# Fitting a minibinder to a carrier domain

A leucine sits near the start of a helix in the target, a carrier domain-containing protein from Promicromonosporaceae. Around it lie acidic side chains, with valines and an arginine farther along the helix. A 94-residue helical minibinder was varied against this surface.

Target sequence: MPTSSPRLPPADLGTPEIVRSITDVVLEIPADLPHDARFDDHDVDSLVLAEAAVVVTRLYGVEVHEWELRDAGTLQGVADVVRERVAAHRAGR

Starting binder: SKKEEIEEIKWNLKAMIFVLKAYLGDKFKKVEEILEEFVEDLEGGKITKDVLEKVQKKFEKALEKGDLPDKKERKRIIKFIEKRFKKLIELLNQ

Computed backbone of the complex, before any changes:
């Protein structure tokens, strides 16, 4: 039976699913933030992105760092980083 | 169940330590050691609201003693911590 914990890995690697996995946990990122909105323009700072990186690393089983998410600049960019990293991991990298 | 709630609380405390470590780096090293020891002490004991409030105060005092960023960033980190501890207390009270 599923537990009450939302920590199960998402099956879908689409941008909406990856973003939802982050916004469900990272309280400072609104669920309705446009995926092309710049973090710099929306009070998503390094502390918030550090938590996002921890969430992604633990949920998807890949190593992602805050500076990589900051360089990505938007939720769409974050999803692209996560997707590429998961694909490389599944390929044995 | 109550056991699952306690394990979720412990998971969240460790996650918060990981986030602060990643964010603060070497500035957090001394504080990290203290907090990890405190969390390990909780794993065998009972977690109550009073215990969580003491842990929160220990986090906040450690951040005040540390060589942290300016006053604005310290308030930002404390607010981050306060939100998470409020959630933990809510989980405990279920």
């Amino acid at each position: 039976m599923p537990t009450s914990s939302p920590r199960l890995p998402p099956a879908d690697l689409g941008t909406p699913e990856i973003v939802r996995s982050i916004t469900d946990v990272v309280l400072e990122i609104p669920a309705d933030l446009p995926h092309d909105a710049r973090f710099d323009d929306h009070d998503v700072d390094s502390l918030v992105l550090a938590e996002a990186a921890v969430v992604v690393t633990r949920l998807y089983g890949v190593e992602v760092h805050e500076w990589e998410l900051r360089d990505a600049g938007t939720l769409q960019g974050v999803a692209d980083v996560v997707r590429e990293r998961v694909a490389a991991h599944r390929a044995g990298r | 169940s109550k056991k699952e709630e306690i394990e979720e609380i412990k998971w969240n405390l460790k996650a918060m330590i990981f986030v602060l470590k990643a964010y603060l780096g070497d500035k957090f090293k001394k504080v990290e050691e203290i907090l990890e020891e405190f969390v390990e002490d909780l794993e065998g004991g009972k977690i109550t609201k009073d215990v969580l409030e003491k842990v929160q105060k220990k986090f906040e005092k450690a951040l005040e003693k540390g060589d942290l960023p300016d006053k604005k960033e310290r308030k930002r980190i404390i607010k981050f911590i306060e939100k998470r501890f409020k959630k933990l207390i809510e989980l405990l009270n279920q």

All structures and outcomes here were computed, and no affinity was measured. Each variant was made from the running best, initially the starting binder, and compared with it.

## Helix 4 and the target's Leu47

The first variant changed Glu8 to Pro and Phe80 to Lys. Judged against the running best, its predicted hold on the target was looser. Glu8, in binder helix 1, had only grazed the target's Arg7, while Phe80, in helix 4, had rested on the target's Leu47 and Glu51. The variant could not be placed with confidence. Proline may have disturbed the helix, and lysine lacks a ring's broad nonpolar face, so either could have been responsible.

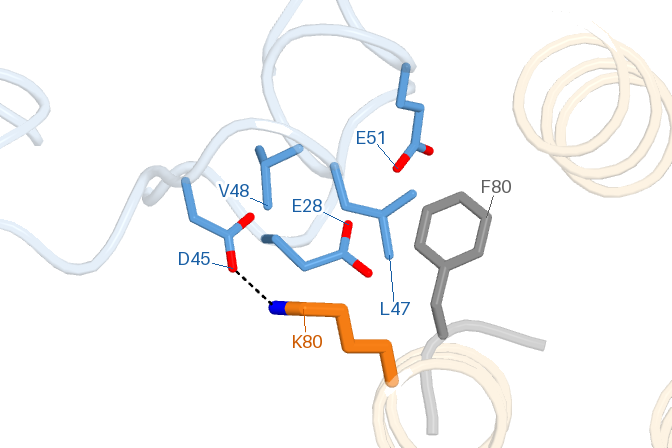
Phe80 to Lys, with the old side chain in gray, the new one in orange, and target residues including Leu47 and Glu51 in blue. Dashes in these pictures mark polar contacts in a single prediction; the text counts only contacts that most of the models share.

Phe80 to Leu was tried alone. Relative to the running best, it made the modelled interaction weaker. No reliable binding arrangement emerged. Leucine kept the position nonpolar, so the result suggested that covering the target's Leu47 and Glu51 also depended on the size or flat shape of phenylalanine.

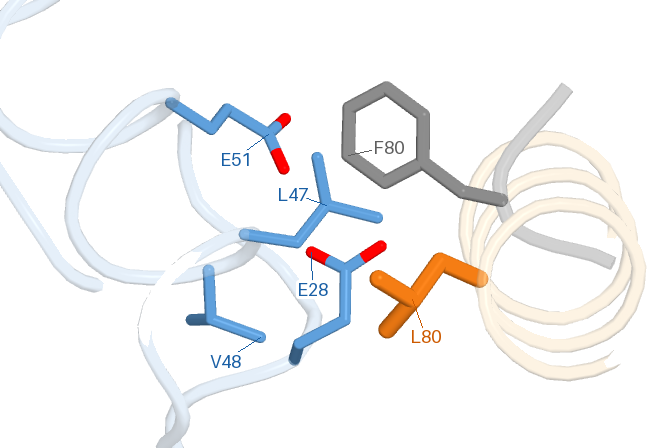
Phe80 to Leu beside the target's Glu28, Leu47, Val48 and Glu51.

Arg76 to His came a helical turn away. Next to the running best, this variant was predicted to bind worse. Arg76 had formed a salt bridge with the target's Asp45 while lying against Leu47. Histidine is shorter and usually uncharged, so it probably could not do both jobs, though the variant's placement was too uncertain to check.

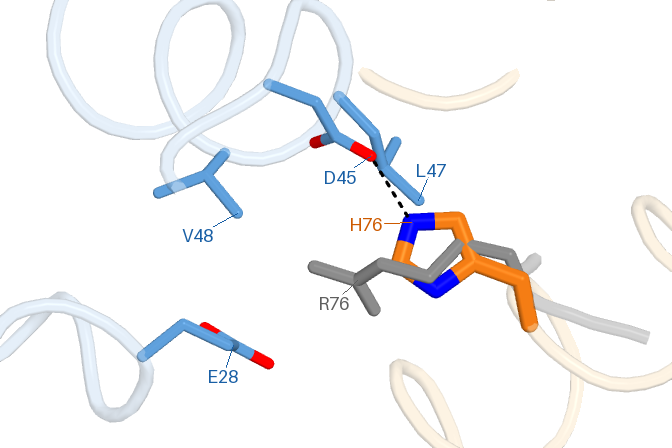
Arg76 to His near the target's Asp45 and Leu47.

## Helix 1 and the target's Arg58

Trp11 to Phe was paired with Arg84 to Asn. Together they appeared detrimental to predicted binding. Trp11 had leaned on the target's Arg58. Arg84, in helix 4, had touched the target's Leu27 and formed salt bridges with Glu28 and Glu51, which a short, neutral asparagine cannot replace. With no dependable model of the complex, the two effects could not be separated.

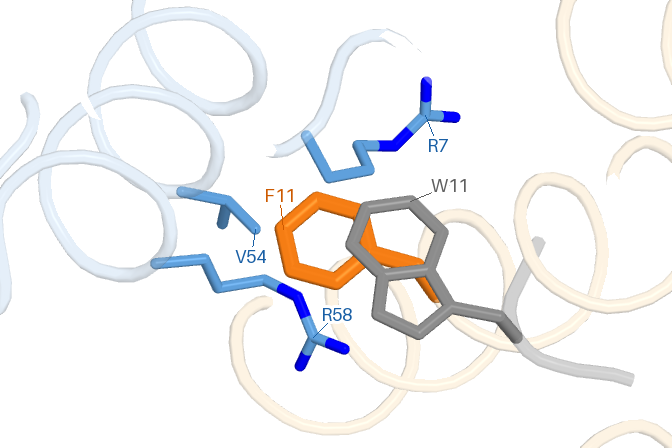
Trp11 to Phe near the target's Arg7, Val54 and Arg58, with the variant laid onto the earlier design's pose.

Trp11 to Phe returned, this time with Lys14 to Leu. The variant's computed grip was firmer than that of the running best. Phe11 kept the contact with the target's Arg58 and also reached Arg7, Val25 and Val55. Leu14 settled against Arg58, where lysine had made no steady contact, although the binder's Tyr23 lost touch with the target's Ser46.

Arginine has a hydrocarbon stem that suits a leucine neighbor, and removing lysine may also have eased repulsion between positive charges. Both substitutions were carried forward. In hindsight, Asn84 looked the likelier problem in the previous variant.

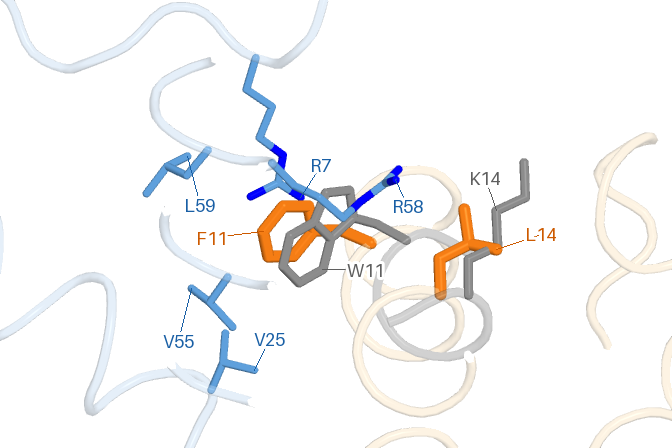
Trp11 to Phe and Lys14 to Leu near the target's Arg7, Val25, Val55 and Arg58, with the old binder laid onto the new pose.

## Aromatic side chains on helices 1 and 4

One variant combined Tyr23 to Lys, Arg76 to Ile and Phe80 to Tyr. These made the predicted interaction much weaker than in the running best. All of the original side chains had touched the target's Leu47, and Arg76 had also paired with Asp45. The variant had no trustworthy placement. It put a charge and a hydroxyl near a nonpolar patch and gave up a salt bridge, any of which might have mattered.

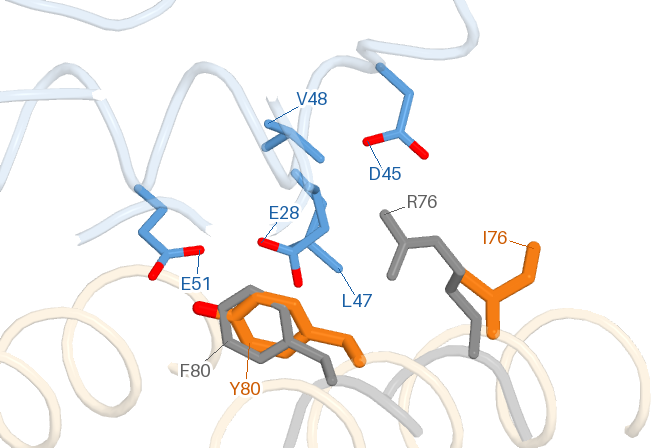
Phe80 to Tyr and Arg76 to Ile around the target's Asp45, Leu47 and Glu51.

Glu8 to Leu and Tyr23 to Leu were both in helix 1. Beside the running best, this variant was expected to bind far worse. Glu8 had only brushed the target's Arg7, and Tyr23 had lain on Leu47. Leucine may have fitted poorly at position 23, or the lost negative charge near Arg7 may have counted, but the complex was too uncertain to say.

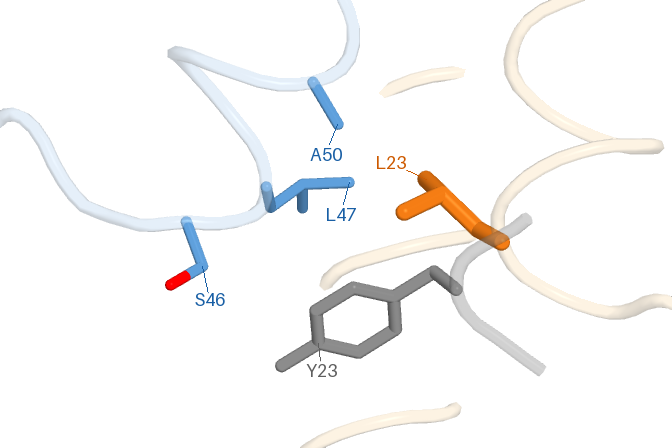
Tyr23 to Leu next to the target's Ser46, Leu47 and Ala50.

Phe80 to Ala together with Arg84 to Tyr appeared strongly detrimental to modelled binding. No confident arrangement was found. Alanine removed the ring that had covered the target's Leu47 and Glu51, while tyrosine removed the charge that had paired with Glu28 and Glu51. Adding a ring a turn away evidently did not make up for these losses.

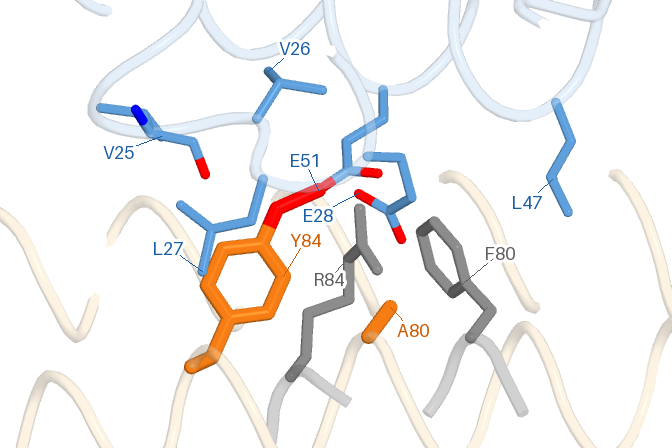
Arg84 to Tyr and Phe80 to Ala facing the target's Leu27, Glu28, Leu47 and Glu51.

Phe11 to Trp, a reversal, came with Arg76 to Gln. Against the running best, the predicted hold was far looser. Phe11 had nestled among the target's Arg7, Val25, Val55 and Arg58, where the larger tryptophan may have fitted less well. Glutamine could not reproduce the salt bridge to the target's Asp45. Both explanations remained inferences, as the binder could not be reliably positioned.

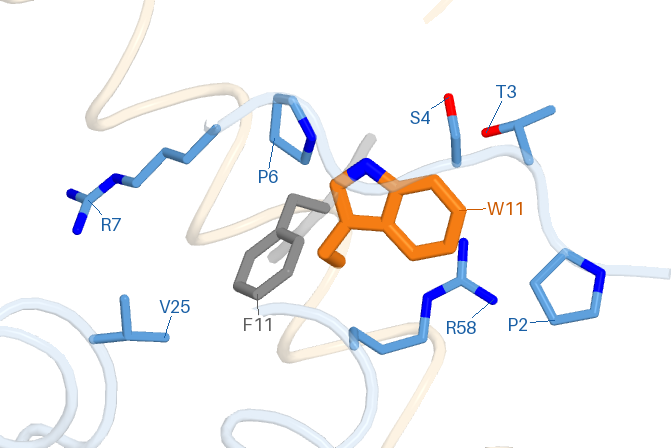
Phe11 to Trp among target residues including Pro6, Arg7, Val25 and Arg58.

## The target's Val54 and Val55

Ala15 to Val was a single substitution in helix 1. Relative to the running best, it made the computed interaction much stronger. Alanine had scarcely reached the target's Val54 and Val55, whereas valine pressed against both and against Glu51. Elsewhere, the binder's Arg84 regained contact with the target's Leu27.

The extra methyl groups probably filled a gap, burying nonpolar surface without adding a polar group that would need a partner. Val15 was kept, and because it came alone, the gain could be assigned to it.

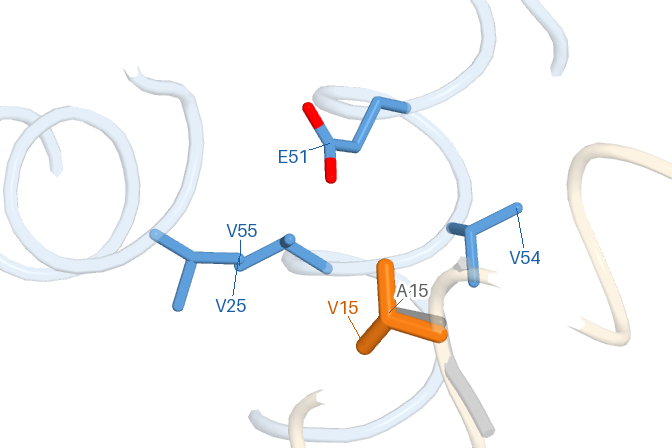
Ala15 to Val against the target's Val25, Glu51, Val54 and Val55.

## The target's Asp24 to Glu28

Tyr23 to His was combined with Lys87 to Arg in helix 4. The variant was predicted to bind far worse than the running best. His23 still touched the target's Leu47, and Arg87 still touched Leu27, but the hydrogen bond from Lys87 to the backbone of the target's Asp24 was gone. That loss, or a more polar ring beside Leu47, may have contributed. These modest contact changes did not fully explain so large a drop.

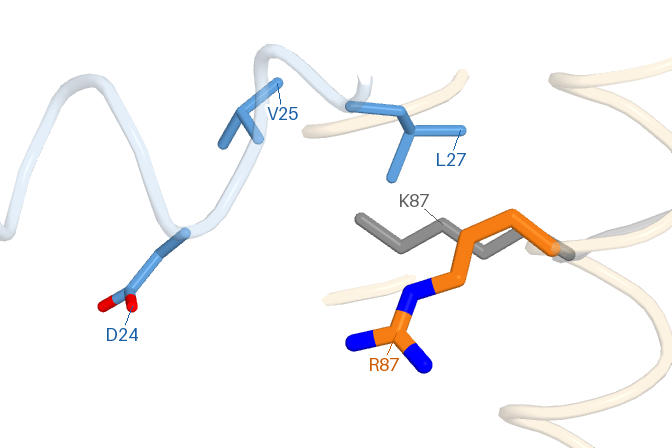
Lys87 to Arg near the target's Asp24, Val25 and Leu27.

Lys83 to Ala with Arg84 to His appeared very harmful to predicted binding. Both original residues had lain on the target's Leu27 and paired with Glu28, and Arg84 had also reached Glu51. The variant had no dependable placement, plausibly because this acidic region was left without its positive partners.

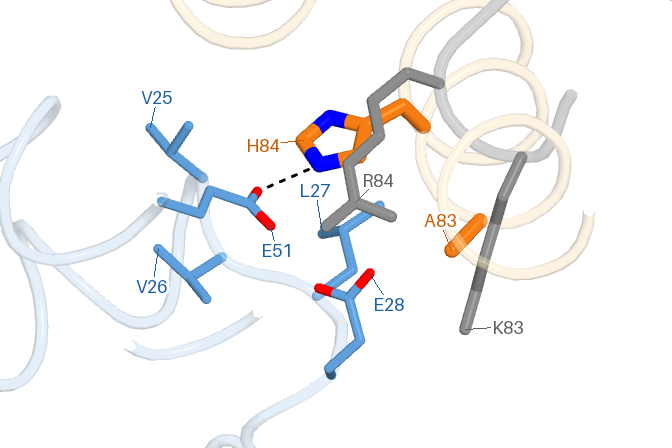
Arg84 to His and Lys83 to Ala near the target's Leu27, Glu28 and Glu51.

Lys83 to Ala was then paired with Glu43 to His in helix 2. Judged against the running best, the modelled hold was neither firmer nor looser, and neither substitution was kept. Glu43 had skimmed the target's Met1, and histidine made no steady contact. Ala83 lost the salt bridge to the target's Glu28 and hardly reached Leu27. Lys83 therefore seemed dispensable while Arg84 remained, which pointed to His84 as the main cost in the preceding variant.

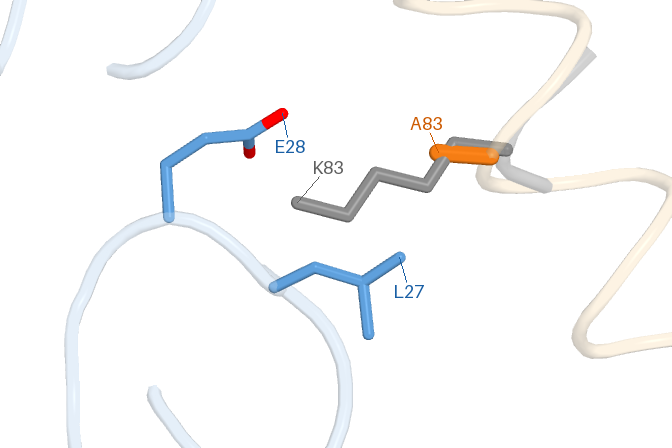
Lys83 to Ala beside the target's Leu27 and Glu28.

Asn12 to Arg in helix 1 came with Ile77 to Leu in helix 4. They made the predicted interaction stronger relative to the running best. Asn12 had only grazed the target's Val25, but arginine lay along it and hydrogen-bonded to the backbone of Asp24. The binder's Lys87 lost its own bond to that backbone. Leu77 made firm contact with the target's Leu47, which isoleucine had hardly reached, perhaps because leucine branches farther from the backbone. Both were carried forward, with their separate contributions unknown.

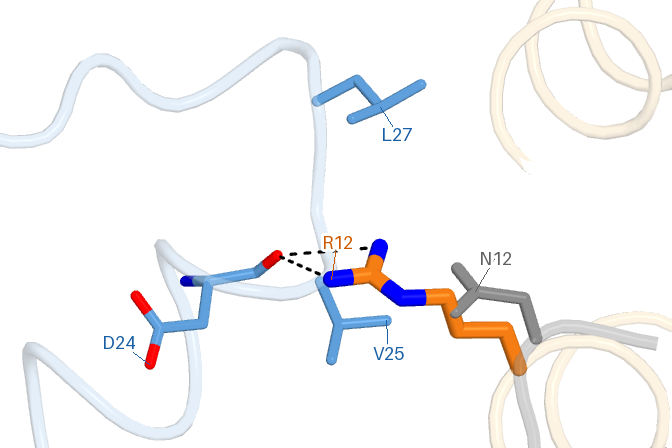
Asn12 to Arg alongside the target's Asp24, Val25 and Leu27.

## The target's Ala50 and Glu51

Val19 to Thr and Tyr23 to Met, both in helix 1, were joined by Lys49 to Ser in helix 3. Next to the running best, this variant was expected to bind better. Val19 had touched the target's Glu51 and Val54, whereas Thr19 touched Ala50 and Glu51. Met23 took over the contact with the target's Leu47. Position 49 had no steady target contact before or after, and the binder's Phe18 lost touch with the target's Arg58.

Flexible methionine may have molded to Leu47 more closely, and threonine may have suited a partly polar setting, but the contacts did not settle the cause. All three were kept.

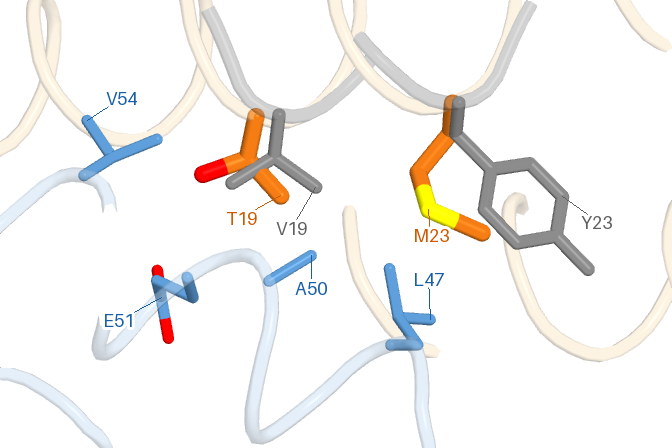
Val19 to Thr and Tyr23 to Met facing the target's Leu47, Ala50, Glu51 and Val54.

Thr19 to Ile with Phe80 to Arg appeared strongly detrimental to computed binding. Ile19 kept threonine's contacts with the target's Ala50 and Glu51. Arg80 still touched the target's Leu47 and added salt bridges to Glu28 and Glu51. The binder's Phe11 and Arg12 gained contact with the target's Val55 and Val25, respectively, but Leu77 came away from Leu47. New salt bridges thus did not guarantee a gain. They may have been a poor trade for nonpolar packing, although Ile19 could also have contributed.

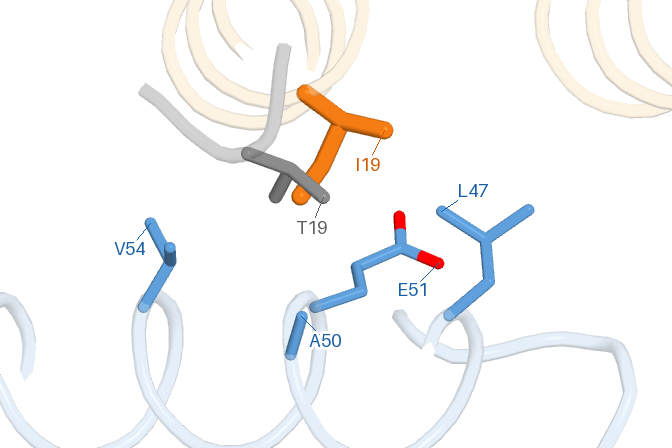
Thr19 to Ile near the target's Leu47, Ala50, Glu51 and Val54.

## The target's Leu27 and Glu28

Leu63 to Ile in helix 3 accompanied Lys83 to Arg. The predicted hold was about as firm as that of the running best, which stayed in place. Neither residue at position 63 made steady contact with the target. Arg83 preserved the contact with the target's Leu27 and the salt bridge to Glu28, and added a hydrogen bond to the Leu27 backbone. Such a bond may gain little when it simply replaces one to water.

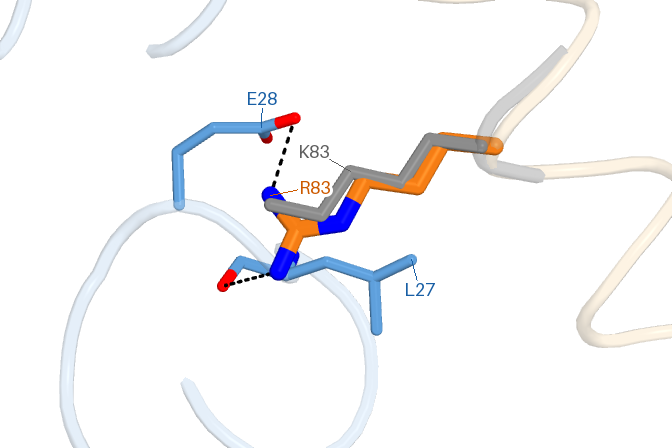
Lys83 to Arg next to the target's Leu27 and Glu28.

Lys83 to Arg was also tried with Phe18 to Asp in helix 1. Relative to the running best, the modelled interaction was neither stronger nor weaker, and the pair was not adopted. Arg83 made the same contacts as in the previous variant. Asp18 still touched the target's Val54, as phenylalanine had, and formed a salt bridge with Arg58, while the binder's Leu14 reached the target's Pro2. The new charge pair may have just offset the loss of the ring.

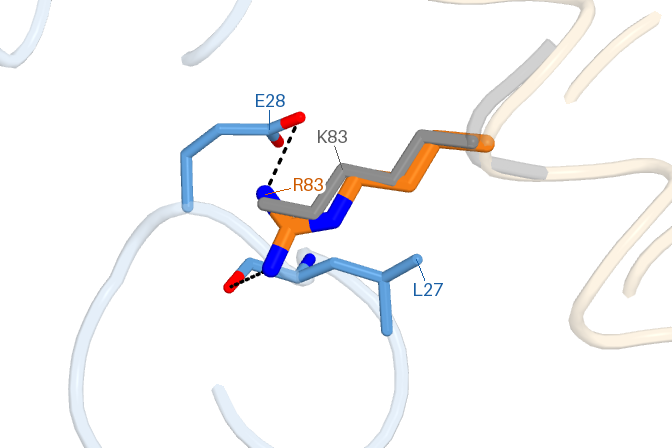
Lys83 to Arg, from the variant that also carried Phe18 to Asp, with the target's Leu27 and Glu28.

## The whole interface

The best design overall carried Trp11 to Phe, Asn12 to Arg, Lys14 to Leu, Ala15 to Val, Val19 to Thr, Tyr23 to Met, Lys49 to Ser and Ile77 to Leu. It was predicted to bind far better than the starting binder, with a confidently modelled interface.

Final binder: SKKEEIEEIKFRLLVMIFTLKAMLGDKFKKVEEILEEFVEDLEGGKITSDVLEKVQKKFEKALEKGDLPDKKERKRLIKFIEKRFKKLIELLNQ

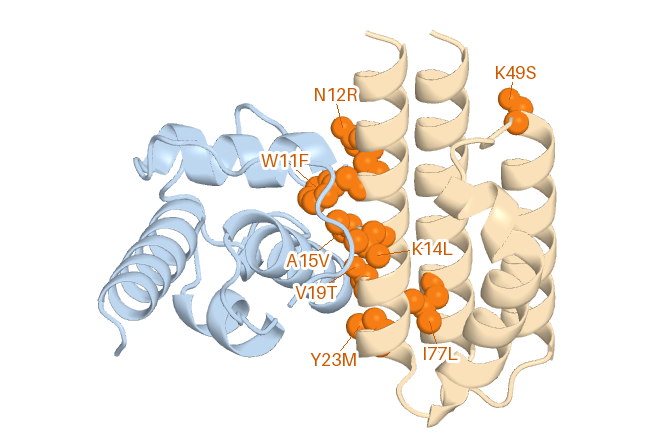
The final complex, with the target in pale blue, the binder in pale orange, and side chains that differ from the start as orange spheres.

On binder helix 1, the predictions favored nonpolar side chains of well-matched size. Phe11 lay among the target's Pro6, Arg7, Val25 and Arg58, Leu14 against Arg58, and Val15 against Glu51, Val54 and Val55. Val15 was the only gain isolated by a single substitution. The small Thr19 met the target's Ala50 and Glu51, and the long Arg12 reached the Asp24 backbone despite sitting near the like-charged Arg7.

Around the target's Leu47, they favored a nonpolar cover of Met23, Leu77 and Phe80, flanked by arginines. Arg76 paired with the target's Asp45, and Arg84 with Glu28 and Glu51. Position 83 was more forgiving, as position 18 seemed to be.

The predictions argued against replacing Phe80 or giving up the long, positive side chains at positions 76 and 84, since every variant that did so fared worse, though most carried other substitutions too. They favored filling gaps against the target's nonpolar side chains while preserving those arginine pairings, and showed little reward for simply adding more polar contacts.